Tuning a Nanobody Against an Actinomycete Monooxygenase

The starting design was a nanobody that sat across the helices, strands and loops of its target, an antibiotic biosynthesis monooxygenase from Actinomycetes, mostly through its second binding loop, CDR2. All structures and binding outcomes here were computed, and none was measured.

Target sequence: MSGAVKVLLYHRTGDVGGIEAAYHRVSRELAGVPGMLGNELLRSRHDPASFVVISTWESTAAFDEWEQGTEHKNTTAPLRPYRDGELARPFGIYEVTARY

Starting nanobody: QVQLVESGGGLVQVGGSLRLSCVVSGSVYGLYFVGWYRQAPGKRREMVADIFLSWFTSYAGSVKGRFTISRDNAKKTSYLQMNNVKPEDTGVYYCRLTDSGEYWGQGTQVTVSS

Co-folded model of the target and the binder:
Amino acid sequence: MSGAVKVLLYHRTGDVGGIEAAYHRVSRELAGVPGMLGNELLRSRHDPASFVVISTWESTAAFDEWEQGTEHKNTTAPLRPYRDGELARPFGIYEVTARY
Amino acid sequence: QVQLVESGGGLVQVGGSLRLSCVVSGSVYGLYFVGWYRQAPGKRREMVADIFLSWFTSYAGSVKGRFTISRDNAKKTSYLQMNNVKPEDTGVYYCRLTDSGEYWGQGTQVTVSS
Repeated sequence: MSGAVKVLLYHRTGDVGGIEAAYHRVSRELAGVPGMLGNELLRSRHDPASFVVISTWESTAAFDEWEQGTEHKNTTAPLRPYRDGELARPFGIYEVTARY
Repeated sequence: QVQLVESGGGLVQVGGSLRLSCVVSGSVYGLYFVGWYRQAPGKRREMVADIFLSWFTSYAGSVKGRFTISRDNAKKTSYLQMNNVKPEDTGVYYCRLTDSGEYWGQGTQVTVSS
């Protein structure tokens, strides 16, 4: 799908229950966001304290509109304590250029 | 060829206010992760505030409640509003952008006088 993007937000914690609860709370508040195609919480099998929230957006514009909106700050606050402070770049933004 | 230029520094009285600006030029995707740091004489550069995706803000304990970080992505600018300044806030203030790499400004001097 041309124009779709994936946004990866990196987290680090030993508190598995805490980040899972925060993720579910945030995801309930994200229901119905225009242009969001889905999201997932992933846990690294190589480093069990490392987590990634992957969200998929129909376009960069859809992500930017949501990211720059006025209400998202409170919606995502529960995940803030888990941001991976060890990474210089705790995020990635990728365009989907191919799909099967 | 990304450049960050801080401005707005200067002399400010204890208890006063100052607004710093960091203008980003060149090709960037956006101001998704911007930070403000400061370096006092004889000390290491320390984080003051950062903003991640317009909605995650973090502050050093020494400035919490007094400083506010913000950004205007359309203007490619980040702001640090400094209120109720103290002598301990004296130093060179740097902005940092994390995009395709890490980019730093040259700094702007803030001097708090009694």

Numbering ran sequentially along each chain, without an antibody scheme. In CDR1, Tyr32 lay against the target's Phe63, Phe91 and Ile93 and hydrogen-bonded to its Asp64, while Phe33 rested on target Arg83, Pro90 and Phe91. In CDR2, Asp50 formed a salt bridge with target Arg83, and Phe52, Leu53 and Trp55 gathered around target Leu9. Thr98 in CDR3 touched target Arg89. Every mutation was made on the nanobody, in the running best.

Round 1 changed tyrosine 32 to phenylalanine, phenylalanine 56 to leucine and threonine 98 to arginine, for a large predicted loss. No reliable pose emerged. Phenylalanine lacks the hydroxyl that bonded to target Asp64, but any of the three mutations could have contributed.

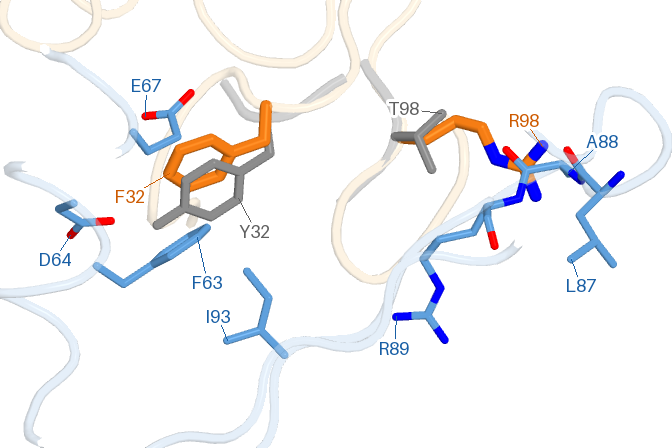
Tyrosine 32 to phenylalanine and threonine 98 to arginine, laid onto the earlier pose near target Asp64 and Arg89, with old side chains gray, new ones orange and target residues blue. Only one of the repeated predictions is pictured each time, with dashes for its possible hydrogen bonds; the discussion ignores those that don't recur across predictions.

Round 2 tried phenylalanine 56 to histidine, which was predicted to be harmless. Histidine kept the contact with target Arg80 but gave up Leu79, suggesting that this position did not need a large hydrophobic ring. The starting design remained the running best.

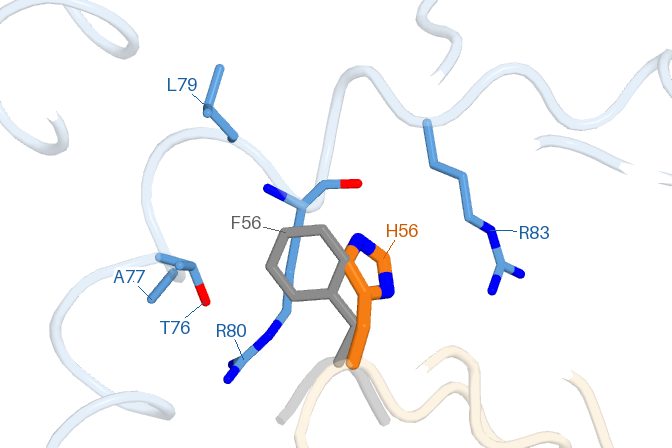
Phenylalanine 56 to histidine, beside target Leu79 and Arg80.

In round 3, serine 54 to alanine and tryptophan 55 to aspartate brought a predicted gain, and both were carried forward. Ala54 lost serine's side-chain hydrogen bond to target Glu67 but kept the backbone one and settled against target Trp66 and His72. Asp55 gave up tryptophan's broad packing and only grazed target His72, Lys73 and Arg80. An acid may suit those basic neighbors, though neither mutation was tested alone.

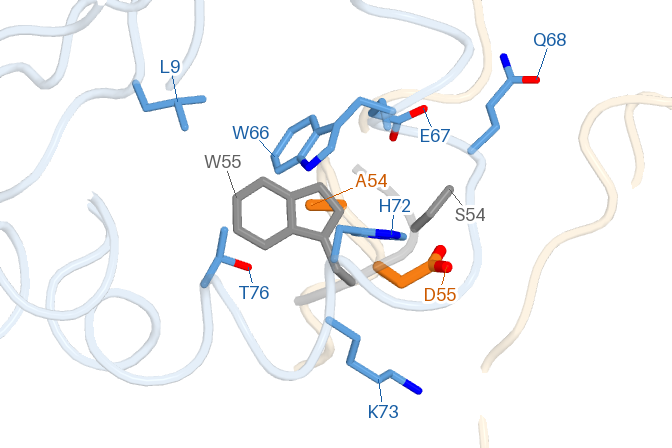
Serine 54 to alanine and tryptophan 55 to aspartate, near target Trp66, Glu67, His72 and Lys73.

Round 4 took alanine 54 to phenylalanine and phenylalanine 56 to tyrosine. Predicted affinity was about the same, and neither was kept. Phe54 reached target Val7, Leu9 and Phe63, and Tyr56 hydrogen-bonded to target His11. Meanwhile the nanobody's Tyr32, Phe33 and Thr98 lost contacts, which may have offset the additions.

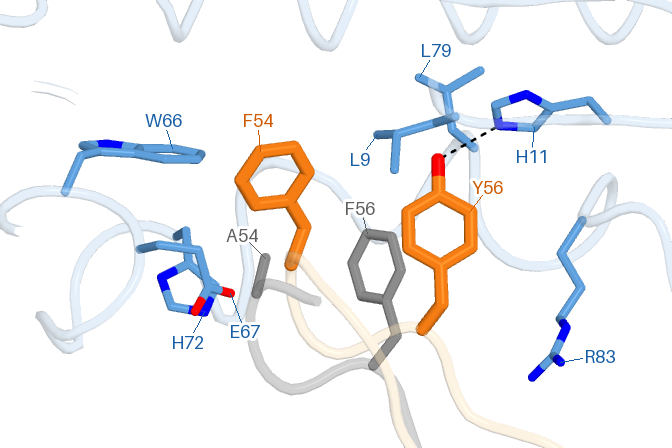
Alanine 54 to phenylalanine and phenylalanine 56 to tyrosine, among target Leu9, His11, Trp66 and Arg83.

Round 5 combined tyrosine 29 to serine, leucine 53 to methionine and phenylalanine 56 to alanine. The set was predicted to be helpful and became the running best. Flexible Met53 kept leucine's contacts with target Phe63, Glu67 and Phe91 and extended to Val7, Leu9 and Ile93. Ala56 still touched target Arg80, while position 29 had no lasting contact before or after. The credit could not be divided.

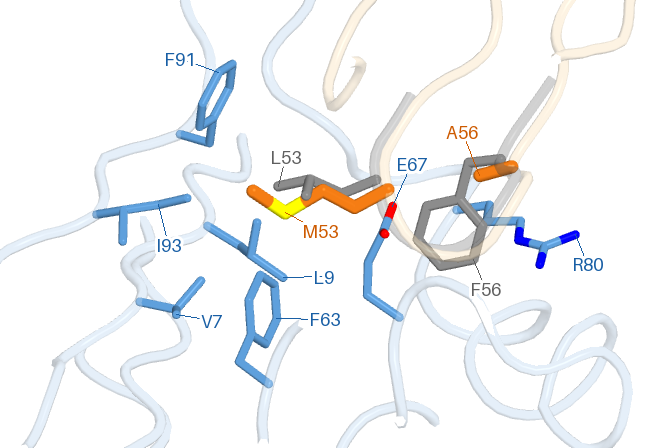
Leucine 53 to methionine and phenylalanine 56 to alanine, with target Leu9, Phe63, Arg80 and Phe91.

Round 6 changed tyrosine 32 to asparagine, phenylalanine 33 to glutamate and serine 100 to tyrosine, and predicted affinity was far lower. No pose could be trusted. Replacing both CDR1 rings with polar groups plausibly removed important packing against target Phe63, Pro90 and Phe91.

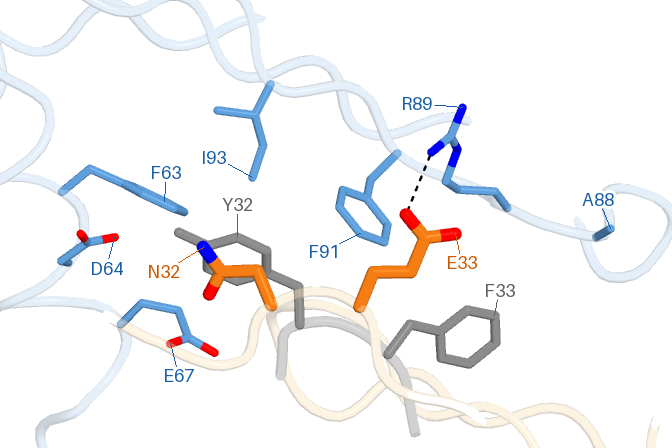
Tyrosine 32 to asparagine and phenylalanine 33 to glutamate, near target Phe63, Asp64 and Phe91.

In round 7, tyrosine 32 to glutamate and methionine 53 to tyrosine were predicted to be very harmful, leaving the pose uncertain. In the earlier arrangement, glutamate would face the target's acidic Asp64 and Glu67, and a rigid ring at 53 might crowd the space methionine had filled.

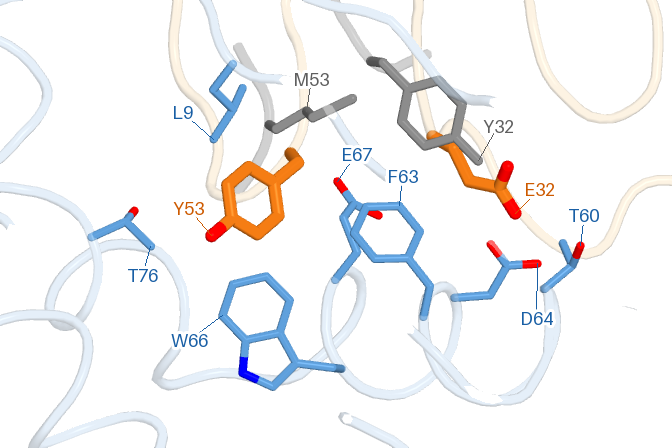
Tyrosine 32 to glutamate and methionine 53 to tyrosine, near target Phe63, Asp64 and Glu67.

Round 8 made one mutation, phenylalanine 33 to isoleucine, with a large predicted loss. The model found no dependable pose. Since isoleucine is also hydrophobic, the flat ring itself probably mattered against target Arg83 and Pro90.

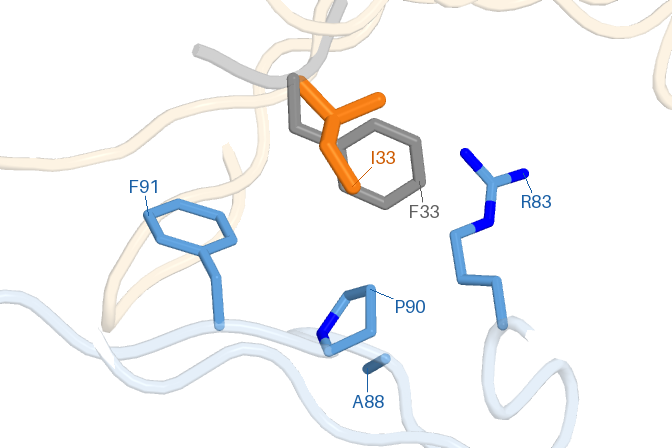
Phenylalanine 33 to isoleucine, laid onto the earlier pose beside target Arg83 and Pro90.

With alanine 54 to histidine in round 9, predicted affinity was lower. Histidine retained the target Trp66 contact and added packing against Glu67 and Lys73, but the nanobody's framework Arg71 lost its hydrogen bond to the Glu67 backbone. Bulk alone was an incomplete explanation, since phenylalanine had been tolerated here in round 4.

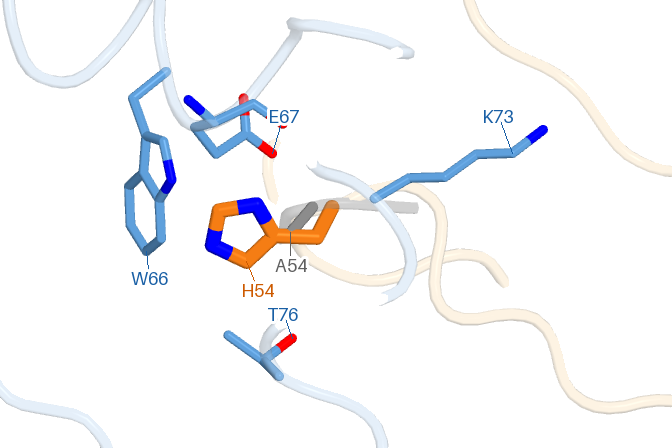
Alanine 54 to histidine, among target Trp66, Glu67 and Lys73.

Round 10 paired serine 58 to threonine with threonine 98 to lysine, for a predicted loss. Position 58 only brushed target Arg83 either way. Lys98 left target Arg89 for Ala88 and the Leu87 backbone, and the nanobody's Phe33 lost its packing on target Arg83 and Pro90, a plausible cost.

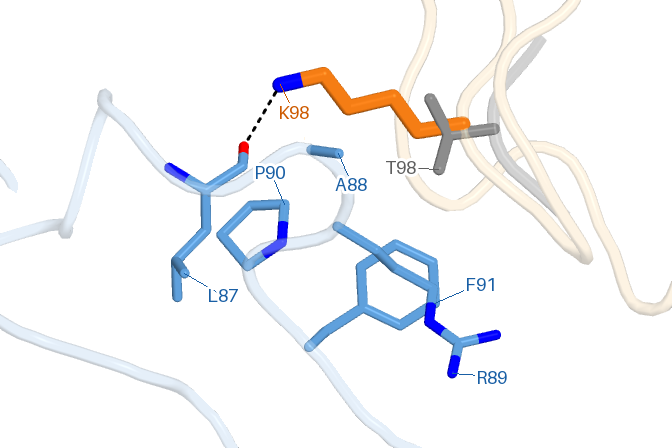
Threonine 98 to lysine, beside target Leu87, Ala88 and Arg89.

Round 11 changed aspartate 50 to arginine, methionine 53 to isoleucine and serine 100 to threonine. The predicted loss was large, with no credible pose. Arg50 would replace the salt bridge to target Arg83 with two like charges, making it the chemical suspect, although it was not isolated.

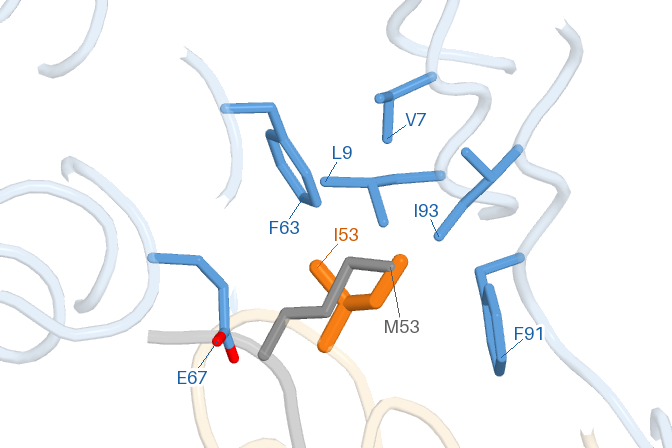
Methionine 53 to isoleucine, near target Leu9, Phe63 and Phe91.

In round 12, aspartate 50 to tyrosine, aspartate 55 to glutamate and alanine 56 to glutamate were together predicted to be harmful. Tyr50 made only a hydrogen bond to target Arg83, whose salt bridge passed to Glu56. Glu55 left target Lys73 for His11 and Arg80. The new polar links apparently did not repay the old ones and the packing lost by the nanobody's Phe33 and Met53.

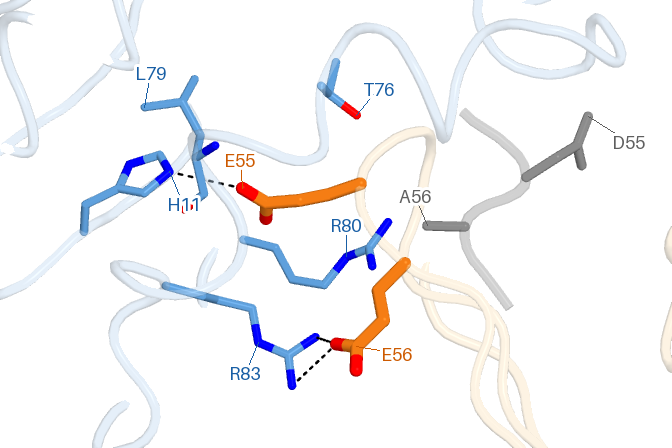
Aspartate 55 to glutamate and alanine 56 to glutamate, with the old binder laid onto the new pose near target His11, Arg80 and Arg83.

Round 13 tested tyrosine 32 to lysine alone, and predicted affinity fell steeply. Lysine formed a salt bridge with target Asp64 and still touched Phe91 and Ile93, but lost Phe63 and Glu67. A complementary charge seemed a poor substitute for the ring's packing.

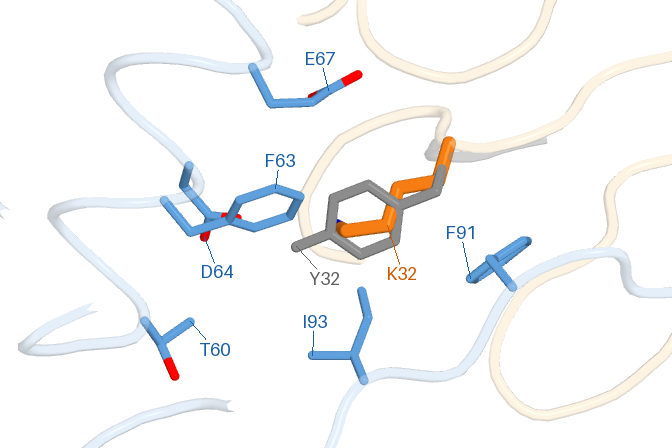
Tyrosine 32 to lysine, with target Phe63, Asp64, Phe91 and Ile93.

Round 14 tried methionine 53 to isoleucine by itself. It gave a predicted gain and joined the running best. Isoleucine kept target Phe63, Glu67 and Phe91 but no longer reached Val7, Leu9 or Ile93, while the nanobody's Ser100 gained a backbone hydrogen bond to target Arg89. A compact, less flexible side chain may have let the loops seat better. This result also pointed to the other mutations as the trouble in round 11.

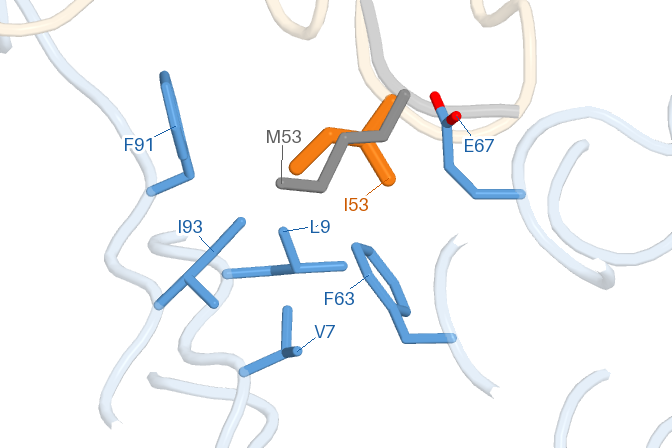
Methionine 53 to isoleucine, with target Val7, Leu9, Phe63, Glu67 and Phe91.

Round 15 took tyrosine 32 to tryptophan and isoleucine 53 to asparagine, a pair predicted to be very harmful. The pose became unreliable. Both positions had shared target Phe63 and Phe91, where a larger ring might not fit and a polar amide would pack poorly.

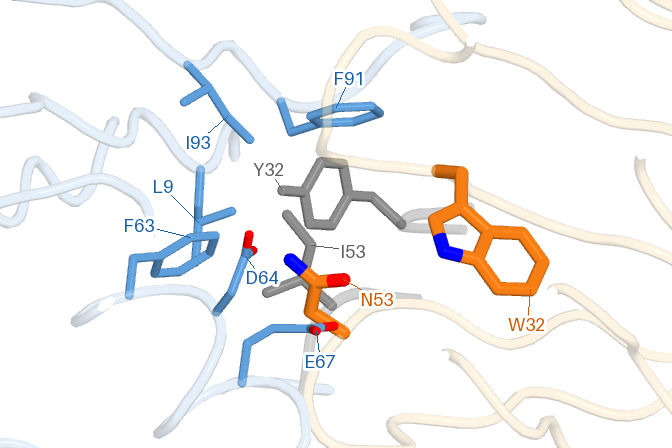
Tyrosine 32 to tryptophan and isoleucine 53 to asparagine, laid onto the earlier pose near target Phe63, Asp64 and Phe91.

A change of leucine 31 to isoleucine and alanine 56 to tyrosine in round 16 produced a large predicted loss. Position 31 stayed clear of the target. Tyr56 spread from target Arg80 to Leu9, His11, Leu79 and Arg83, but the nanobody's Asp55 came close to the like-charged target Glu67, and its Phe33, Arg71 and Thr98 lost contacts.

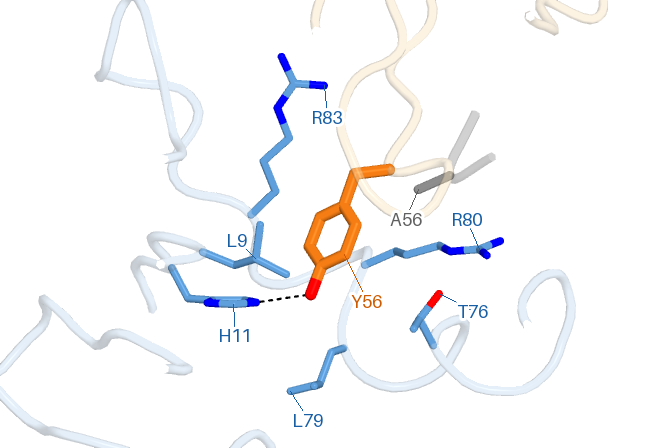
Alanine 56 to tyrosine, among target Leu9, His11, Leu79 and Arg80.

Round 17 isolated alanine 56 to tyrosine, and predicted affinity was again far lower. Despite Tyr56's hydrogen bond to target His11, the nanobody's Asp55 again neared target Glu67 and its Arg71 lost the bond to that residue's backbone. The ring probably displaced the loop. Its tolerance in round 4, with different residues at 53 and 54, suggested that the cost depended on its neighbors.

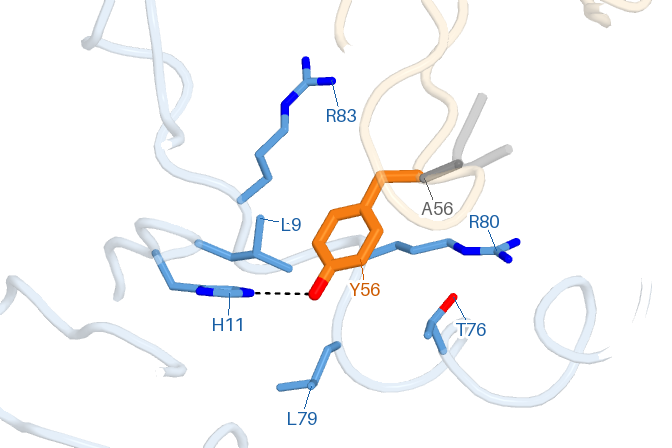
Alanine 56 to tyrosine, with target His11, Thr76, Arg80 and Arg83.

Round 18 combined phenylalanine 52 to lysine, isoleucine 53 to methionine and threonine 98 to arginine, for a large predicted loss. No convincing pose remained. Phe52 had lain against target Leu9, Arg83, Pro90 and Phe91, a likely poor setting for a positive charge, but the mutations' effects were entangled.

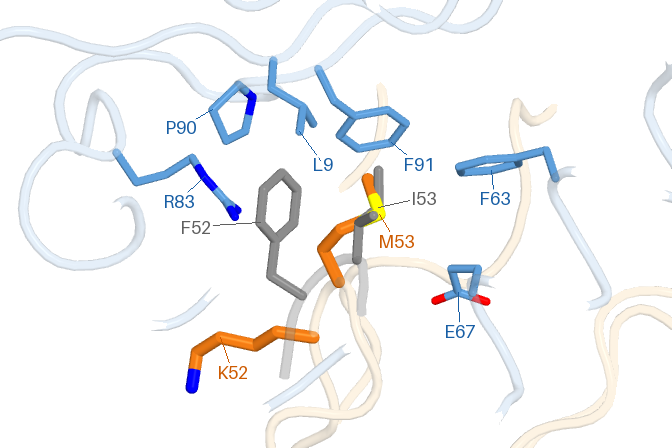
Phenylalanine 52 to lysine and isoleucine 53 to methionine, near target Leu9, Arg83 and Phe91.

In round 19, threonine 98 to arginine alone was predicted to be harmful. Like lysine earlier, arginine left target Arg89 for Ala88, perhaps avoiding a like charge. The nanobody's Ser100 and Arg71 lost their hydrogen bonds to target Arg89 and the Glu67 backbone, respectively.

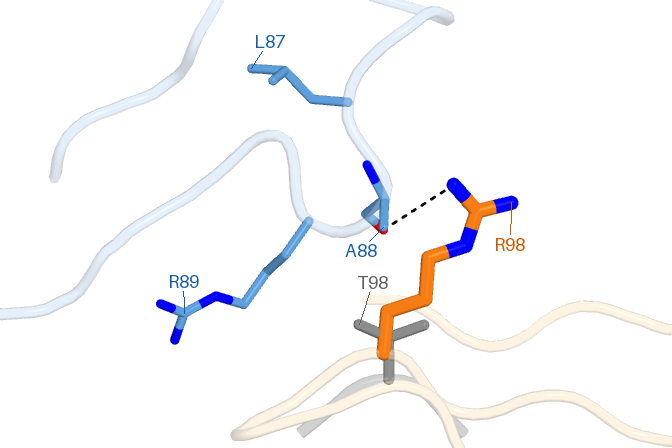
Threonine 98 to arginine, beside target Leu87, Ala88 and Arg89.

The best design overall came from round 14 and carried Ser29, Ile53, Ala54, Asp55 and Ala56. Its predicted affinity was far higher than the starting design's, and its interface was modelled with confidence.

Final nanobody: QVQLVESGGGLVQVGGSLRLSCVVSGSVSGLYFVGWYRQAPGKRREMVADIFIADATSYAGSVKGRFTISRDNAKKTSYLQMNNVKPEDTGVYYCRLTDSGEYWGQGTQVTVSS

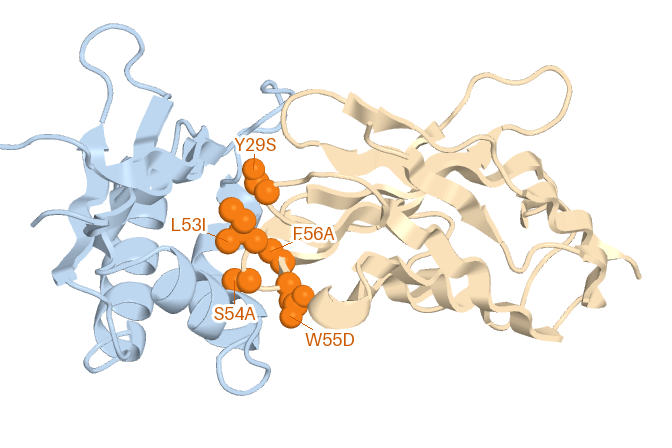
The whole final complex, with the target pale blue, the binder pale orange and side chains that differ from the start as orange spheres.

Against this target, the predictions favored an aromatic core: the nanobody's Tyr32 over target Phe63, Phe91 and Ile93 with its hydroxyl at Asp64, Phe33 against target Arg83 and Pro90, and Phe52 against target Leu9 and Phe91. They favored a compact hydrophobic residue at nanobody position 53, alanines at 54 and 56, and a small neutral residue at 98 beside target Arg89. Around this core, the preferred design paired its Asp50, Asp55 and Arg71 with target Arg83, Lys73 and Glu67, respectively. The changes to avoid were replacing the core rings, adding positive charge near target Arg83 or Arg89, and enlarging positions 54 or 56 for extra contacts at the expense of existing ones.